# Side-chain swaps in an antibody Fv modelled against a HigA-family antidote protein

The surface covered by the antibody belongs to a bacterial addiction module antidote protein of the HigA family. It combines helices bearing glutamates and hydrophobic side chains with neighbouring loops and the N-terminal segment. All structures and effects on binding described here came from computation, not experiment.

Target sequence: MLILWIAIKKGNSFVRRIIKNPITPGEMLKEEFLIPLKLTQRHFANHIGVDTKTINRVVKGRTALTPELAVKFAAAFSMNAEFWLNLQHAVDLWKIHKSGKNLPKPLIKAS

Starting Fv: VH: QVQLVQSGAEVKKPGSSVKVSCKASGYNIRSSTIHWVRQAPGQGLEWIGYIFLYFGEIEYNQKFKDKATITADESTNTAYMELSSLRSEDTAVYYCARINNVIAYWGQGTLVTVSS VL: DIQMTQSPSTLSASVGDRVTITCSASSSVNYIHWYQQKPGKAPKLLIYTTSNLASGVPARFSGSGSGTEFTLTISSLQPDDFATYYCHQFSNLPSTFGQGTKVEVK

Modelled complex:
């Protein structure tokens, strides 16, 4: 999608690098949506039919954004769910990178 | 409050370049999409491009691809647009704007005048 | 590129008039923003996502439409409403604005 409010292009997603210290979906929700719209977490949670504590945990970065919740966020703001999923993907990849775990050696040579 | 404050007016000679700054306060520009829009004297609004700093996404209107260079510096919370090879038809007010599907906050504009 | 065409380009009106401005897209867009701009000032957001009133904007402003046809309505024009109005799409790159509608004193 060219514009979902964020222009995350397919080409860039295929040459994806690790984004250091990524913005969590919760930070994005708070800073770019809730604060500008003067919405409380409680009001937003009620609107999308989830418990307020669920939204609070996501905003605080304590829990991952689930695909189900990403679809609800996207519906609420008239945008593509991939925007929210890509934010969570960046967080997940950074955690793995930061953990220092060894990756398997390639089975095939790329050329 | 959320503000975008742009650098001051510039008078430039043809063939030179100019770099317009757009400093954000009240939020971190890393999370937002900053658009650049121009308005020639007495004319409408024309989109130049945007930057989404978080993903490193920069897009240009093809008309401006060889004219404008959009950058940003998270450490100073500032977006930039540089215009090169200035001509008289580049005389315009240049705006930065934080736009998504639920908001639009505009800077005050920067007049760039190109004359010999 | 998606061309946004506003109608009319200029509108003469009196205080109290109902004013309707249309914006036609050359192909379907998901939604638009409407801006008000006064001389020497930056554009100001009036309506976001087609029909949502921006914070601090008077209730006499409203927006509607979908697909390729959108409208901005001022139910009873006030002296502060004499300005130029723009529609704006950013569903497709390049992002495009309508050419503007100047609302001026009759």
């Amino acid at each position: 999608m060219l514009i979902l409010w964020i222009a995350i292009k397919k080409g860039n997603s295929f040459v994806r690098r690790i984004i250091k210290n990524p913005i969590t979906p919760g930070e994005m929700l708070k800073e770019e949506f809730l604060i500008p719209l003067k919405l409380t977490q409680r009001h937003f949670a009620n609107h999308i039919g989830v418990d307020t504590k669920t939204i609070n945990r996501v905003v605080k970065g304590r829990t991952a954004l689930t695909p189900e919740l990403a679809v609800k966020f996207a519906a609420a703001f008239s945008m593509n769910a991939e925007f929210w999923l890509n934010l969570q993907h960046a967080v997940d990849l950074w955690k793995i990178h930061k953990s220092g775990k060894n990756l398997p050696k390639p089975l095939i040579k790329a050329s | 409050q959320v503000q975008l404050v742009q650098s001051g007016a510039e008078v430039k000679k043809p063939g030179s370049s100019v770099k317009v700054s757009c400093k954000a306060s009240g939020y971190n520009i890393r999370s937002s999409t900053i658009h650049w829009v121009r308005q020639a004297p007495g004319q409408g609004l024309e989109w130049i491009g945007y930057i989404f700093l978080y993903f490193g996404e920069i897009e240009y209107n093809q008309k401006f691809k060889d004219k404008a260079t959009i950058t940003a510096d998270e450490s100073t919370n500032t977006a930039y647009m540089e215009l090169s090879s200035l001509r008289s038809e580049d005389t315009a007010v240049y705006y930065c704007a934080r736009i998504n599907n639920v908001i639009a906050y505009w800077g005050q504009g920067t007049l760039v005048t190109v004359s010999s | 590129d998606i061309q946004m065409t506003q109608s009319p380009s200029t509108l003469s009106a009196s205080v109290g008039d109902r004013v309707t401005i249309t914006c036609s897209a050359s192909s379907s867009v998901n939604y638009i923003h409407w801006y008000q701009q006064k001389p020497g000032k930056a554009p100001k957001l009036l309506i976001y996502t087609t029909s949502n009133l921006a914070s601090g904007v008077p209730a006499r402003f409203s927006g509607s439409g979908s697909g390729t046809e959108f409208t901005l309505t001022i139910s009873s024009l006030q002296p502060d409403d004499f300005a130029t109005y723009y529609c704006h799409q950013f569903s497709n790159l390049p992002s495009t604005f309508g050419q503007g509608t100047k609302v001026e004193v009759k």

Residues are numbered sequentially along each chain, not by an antibody numbering scheme. Binder residues are marked VH or VL, and unmarked residues belong to the target. Each trial was compared with the working design, the best obtained up to that point.

## Trial 1: VH S31M

With VH S31M, in CDR-H1, the Fv was predicted to bind better. The serine had lain against M28 and E32 and hydrogen-bonded to the latter. Methionine gave up that bond but reached I23, E27 and E31, while VL Y31 gained a hydrogen bond to the M1 backbone. A long, flexible side chain plausibly suited this spot because it could cover both the isoleucine and the nonpolar stems of the glutamates. The swap was kept.

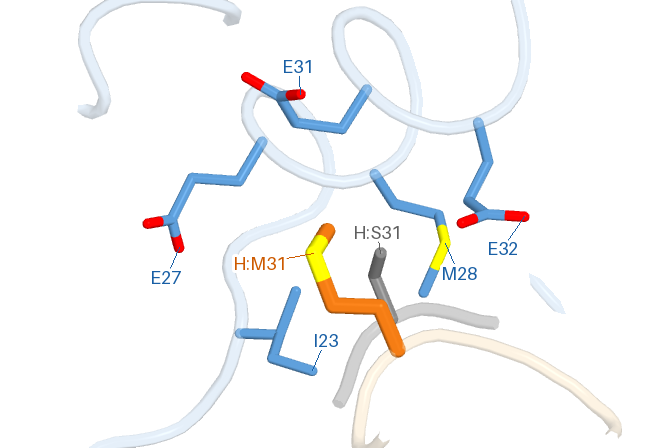
VH S31M near I23, E27, M28, E31 and E32, with the old side chain in gray, the new one in orange and target residues in blue. Throughout, dashed lines are the polar contacts of just the one model drawn; only those that persist from model to model count as bonds in the text.

## Trial 2: VL Y31F

VL Y31F, in CDR-L1, was predicted to boost binding. Removing the hydroxyl ended the hydrogen bond to the M1 backbone, and the ring rested against S78 instead. VH M31 also gained contact with E32, and VH F55 with L87, so the benefit may have come from closer seating across the interface. The swap entered the working design.

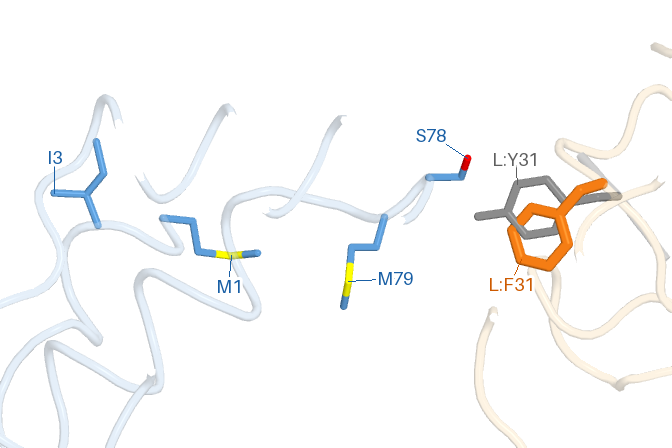
VL Y31F with target residues M1, I3, S78 and M79.

## Trial 3: VH Y54W

The CDR-H2 swap VH Y54W made the Fv less likely to bind, by the model. Tyrosine had nestled among I19, P22, I23 and L87 and hydrogen-bonded to the I23 backbone. Tryptophan reached A90 but lost P22 and the hydrogen bond. Contacts from VH M31 to M28, VH F55 to L87 and VL S55 to K38 also disappeared, suggesting that the larger ring disturbed the fit more widely. Tyrosine was retained.

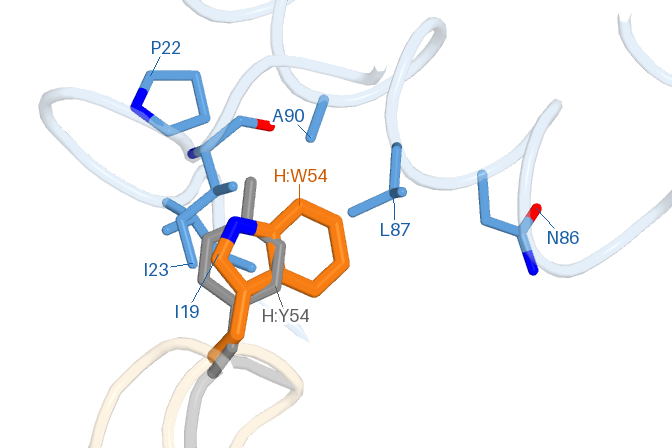
VH Y54W with target residues I19, P22, I23, N86, L87 and A90.

## Trial 4: VH M31I

The variant carrying VH M31I was predicted to bind worse. Isoleucine still met I23, E31 and E32, but no longer E27 or M28. Being shorter and branched near the backbone, it probably could not follow the helix as methionine had, so hydrophobicity alone seemed insufficient here. Methionine stayed.

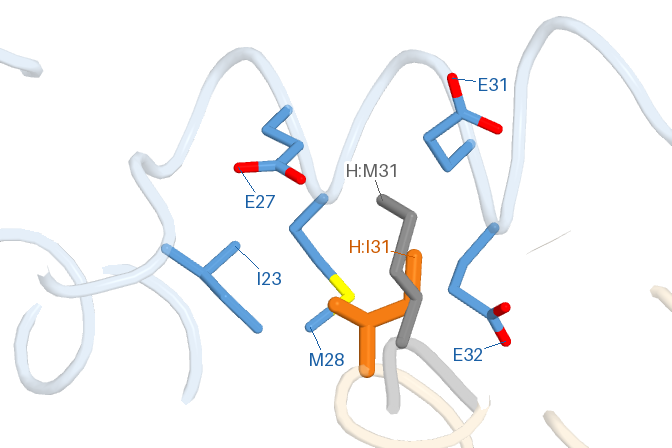
VH M31I with target residues I23, E27, M28, E31 and E32.

## Trial 5: VH M31L + VH R98W

Together, VH M31L + VH R98W were predicted to diminish binding sharply. The model could not place this variant reliably, leaving its contacts unknown. In the working design, VH R98 of CDR-H3 had formed a salt bridge with E32 and a hydrogen bond to the E31 backbone, beside the patch covered by VH M31. Losing a positive charge at this acidic helix was a plausible cause, but the leucine could also have contributed. Neither swap was kept.

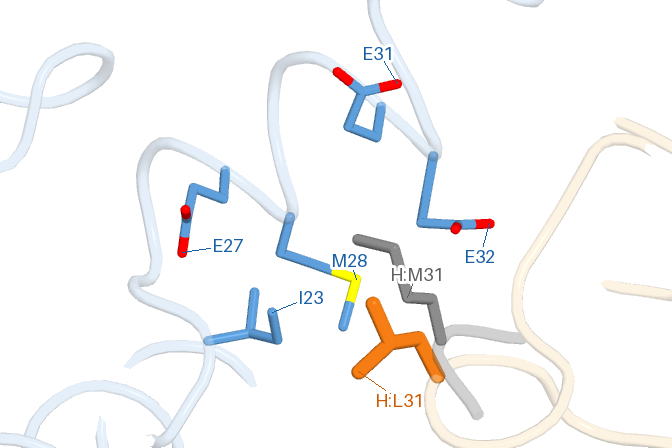
VH M31L with target residues I23, E27, M28, E31 and E32.

## Trial 6: VH V102L

VH V102L, in CDR-H3, left the Fv far less likely to bind, by the model. Leucine met F33 and L37 just as valine had, and VL F90 even gained contact with L2. The contacts thus did not explain the drop, although the site may have had little room for a longer side chain. Valine was retained.

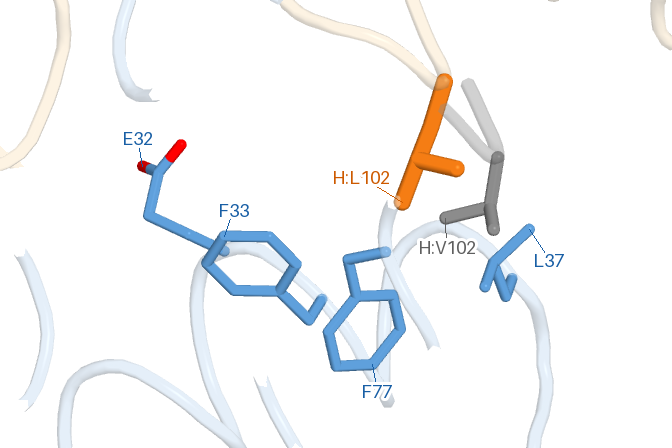
VH V102L with target residues E32, F33, L37 and F77.

## Trial 7: VH F52L

Worse binding was predicted for VH F52L, in CDR-H2. The phenylalanine had rested against F83, whereas leucine found no lasting partner, and the Fv shifted on the target. The pairing of aromatic rings may have helped to fix the binder's orientation. The swap was discarded.

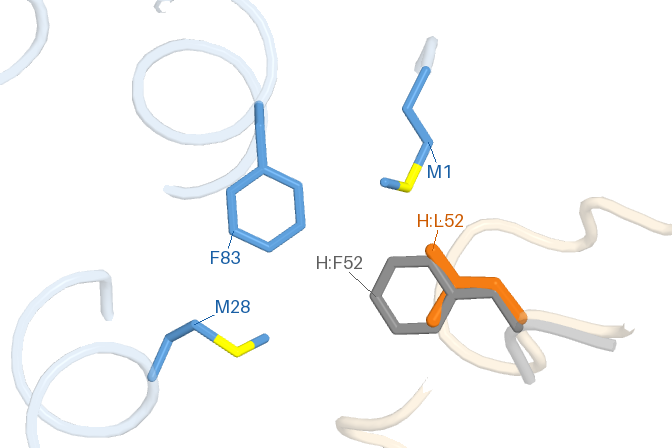
VH F52L with target residues M1, M28 and F83.

## Trial 8: VH T33I + VH I103A

The pair VH T33I + VH I103A made the Fv more likely to bind, by the model. In CDR-H1, threonine had made no consistent contact, while isoleucine met I3 and W5. In CDR-H3, alanine only grazed P36, against which the isoleucine had sat. New hydrophobic contact with the N-terminal segment may have outweighed that loss, or the smaller residue may have eased crowding. The effects were not separated, and both swaps were carried forward.

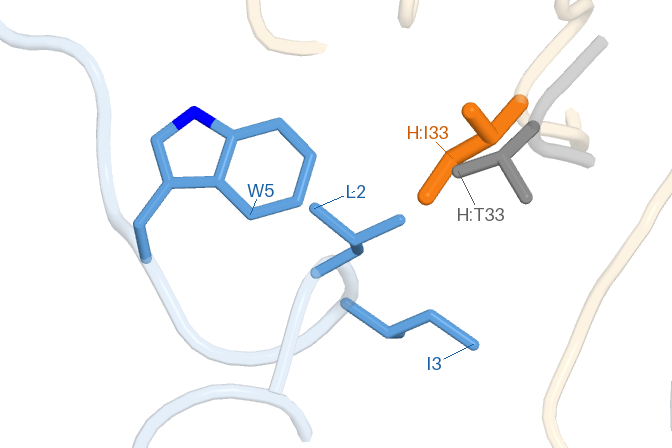
VH T33I with target residues L2, I3 and W5.

## Trial 9: VH S32G

VH S32G, in CDR-H1, was predicted to diminish binding. Serine and glycine each only brushed E32, but VH M31 lost E27 and VH R98 lost its hydrogen bond to the E31 backbone. A new bond from the VH F55 backbone to R17 evidently did not compensate. Glycine may have loosened the loop facing the acidic helix. Serine stayed.

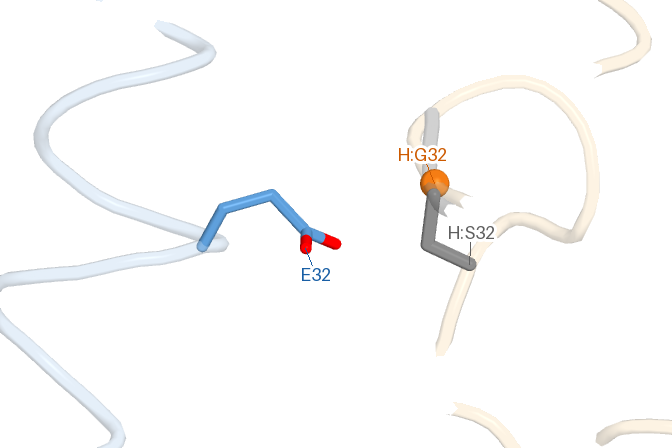
VH S32G with target residue E32.

## Trial 10: VH F55Y + VH R98T

The Fv bearing VH F55Y + VH R98T was predicted to bind much worse. No trustworthy arrangement of the complex emerged. VH F55, in CDR-H2, had sat among I19, F83, N86 and L87, a largely nonpolar site where a hydroxyl might be costly to bury. Threonine could not have reproduced the salt bridge from VH R98 to E32. As in trial 5, the arginine was not replaced alone, so its share remained uncertain. Both swaps were dropped.

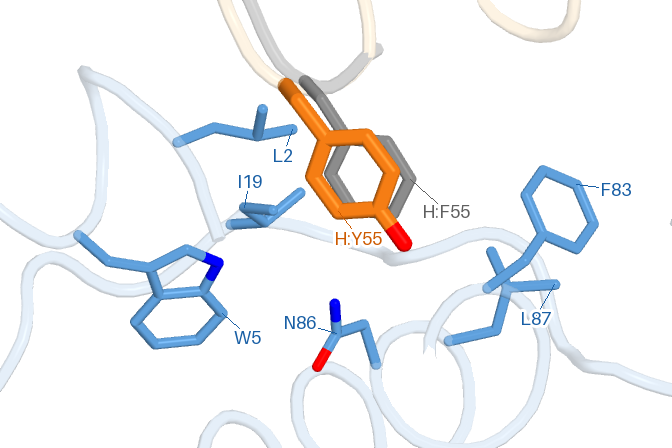
VH F55Y with target residues L2, W5, I19, F83, N86 and L87.

## Trial 11: VH S32E + VH N101W

VH S32E + VH N101W rendered the Fv much less likely to bind, by the model. Its position on the target was too uncertain to assign contacts. VH N101, in CDR-H3, had hydrogen-bonded to the backbone of F77 and S78, an arrangement a bulky indole would struggle to copy. The new glutamate would also have brought negative charge close to E32. Either could have been responsible, and neither was kept.

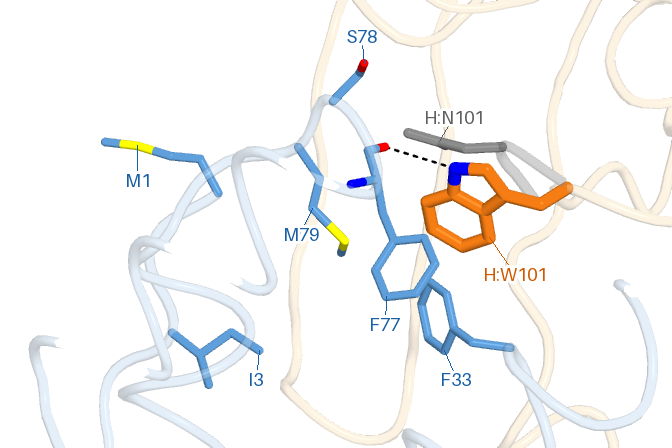
VH N101W with target residues M1, I3, F33, F77, S78 and M79.

## Trial 12: VH F55V

On its own, VH F55V was predicted to weaken binding. Valine lost the ring's contacts with I19, F83, N86 and L87 and made only glancing ones with I3, L4 and R17. VH F52 also parted from F83, and VH M31 from M28. Valine was presumably too small to fill the site and support its neighbours, and phenylalanine was retained.

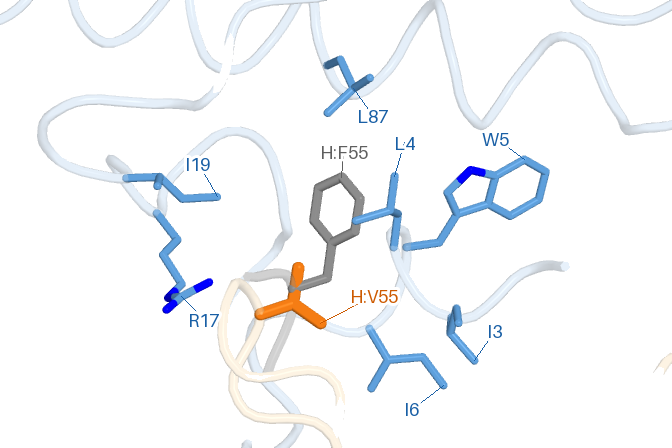
VH F55V with target residues I3, L4, W5, I6, R17, I19 and L87.

## Trial 13: VH E57D + VL S91N

Predicted binding was essentially unchanged by VH E57D + VL S91N. In CDR-H2, glutamate had lain against W5 and hydrogen-bonded to it, whereas aspartate formed a salt bridge with K9. In CDR-L3, asparagine lost the serine's faint contact with M1. One polar interaction may simply have replaced another of similar value. The working design was left as it was.

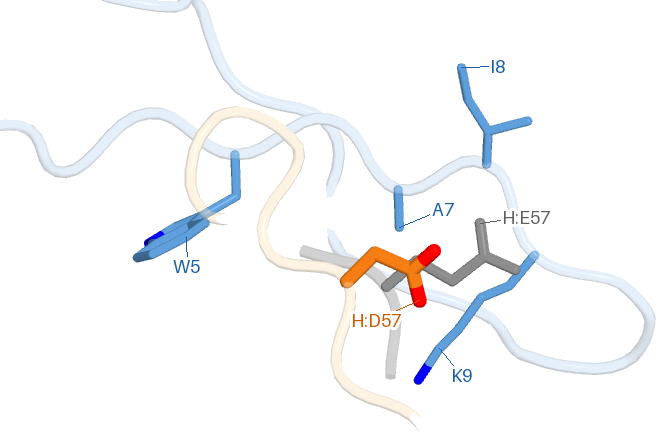
VH E57D with target residues W5, A7, I8 and K9.

## Trial 14: VH Y27F + VL L93E

With VH Y27F + VL L93E, the Fv was predicted to bind better. In CDR-H1, phenylalanine lost the tyrosine's marginal contact with E32, and VH S32 gained a hydrogen bond to that glutamate. In CDR-L3, where leucine had had no regular partner, the new glutamate lay against I6, probably through its nonpolar stem. Either change could have supplied the gain, and both were adopted.

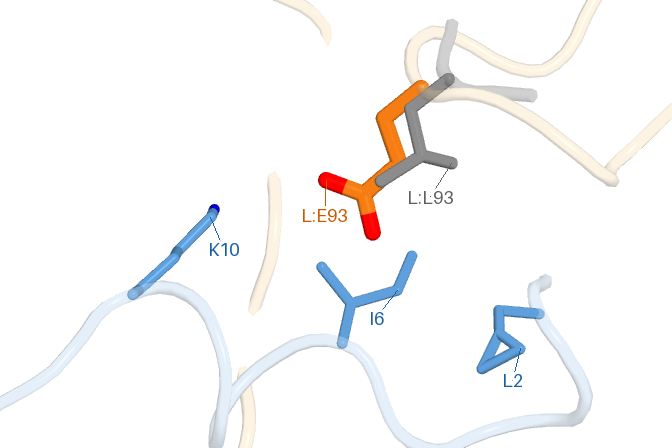
VL L93E with target residues L2, I6 and K10.

## Trial 15: VL S91N

Tested alone, VL S91N left the Fv about as likely to bind, by the model. Serine had no persistent contact in this working design, and asparagine merely skimmed M1. In keeping with trial 13, the position appeared peripheral. The swap was not taken up.

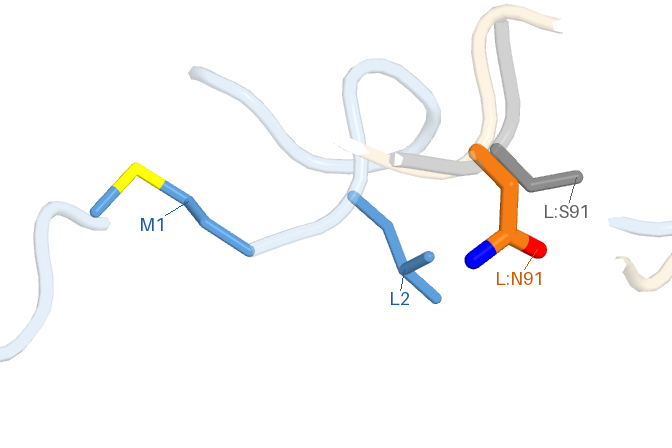
VL S91N with target residues M1 and L2.

## Trial 16: VH S32N + VH Y54F

A large loss of binding was predicted for VH S32N + VH Y54F. The model settled on no dependable complex. The swaps removed the serine that hydrogen-bonded to E32 and the tyrosine hydroxyl that presumably bonded to the I23 backbone. Both positions had fared worse with other replacements in trials 3 and 9, but their shares here could not be separated. Neither swap was kept.

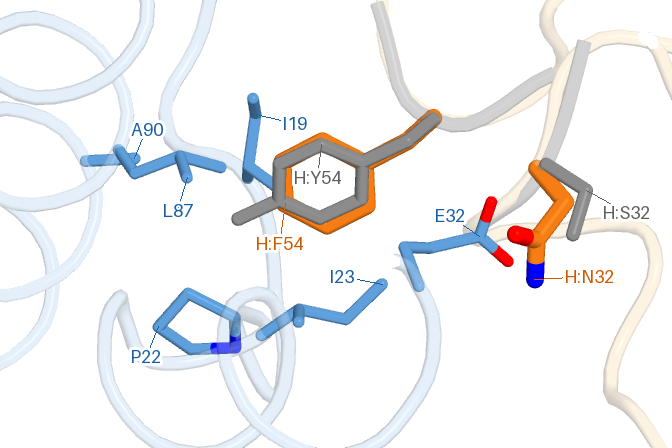
VH Y54F and VH S32N, overlaid on the earlier design's pose, with target residues I19, P22, I23, E32, L87 and A90.

## The final design and the target's preferences

The best design came from trial 14 and carried VH Y27F + VH S31M + VH T33I + VH I103A with VL Y31F + VL L93E. It was predicted to bind far better than the starting Fv, and its interface was modelled with confidence.

Final Fv: VH: QVQLVQSGAEVKKPGSSVKVSCKASGFNIRMSIIHWVRQAPGQGLEWIGYIFLYFGEIEYNQKFKDKATITADESTNTAYMELSSLRSEDTAVYYCARINNVAAYWGQGTLVTVSS VL: DIQMTQSPSTLSASVGDRVTITCSASSSVNFIHWYQQKPGKAPKLLIYTTSNLASGVPARFSGSGSGTEFTLTISSLQPDDFATYYCHQFSNEPSTFGQGTKVEVK

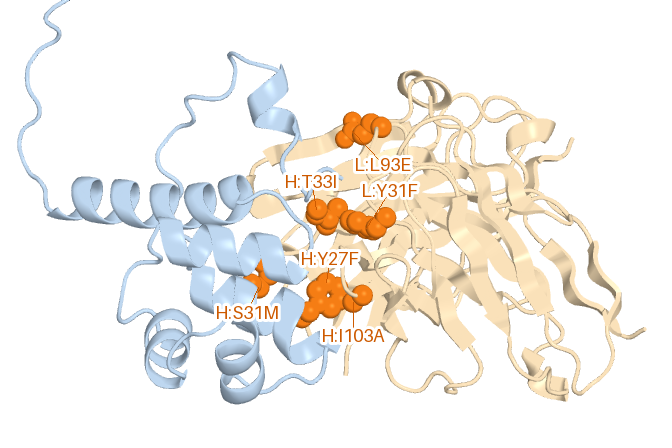
The whole final complex, with the target in pale blue, the binder in pale orange and side chains that differ from the start as orange spheres.

At the acidic helix, the predictions favored long, flexible VH M31 across I23, E27, M28 and E31, with small, polar VH S32 beside E32. At the hydrophobic patch around I19, P22, I23, F83 and L87, they favored the aromatic VH F52, VH Y54 and VH F55. Compact VH V102 suited F33 and L37, and VL F31 was preferred to tyrosine near S78.

Positively charged VH R98 at E32 and hydrogen-bonding VH N101 at the F77 and S78 backbone also appeared worth preserving, though both were replaced only in pairs. VH R30, VH N100, VL Y48 and VL S55 made further contacts but went untested. The other adopted swaps were supported only as pairs, and the contacts of VH I33 with I3 and W5 were not evident in the final interface.

The predictions argued against trading VH F52 or VH F55 for smaller aliphatic residues, enlarging VH Y54 or VH V102, and placing isoleucine at VH 31 or glycine at VH 32.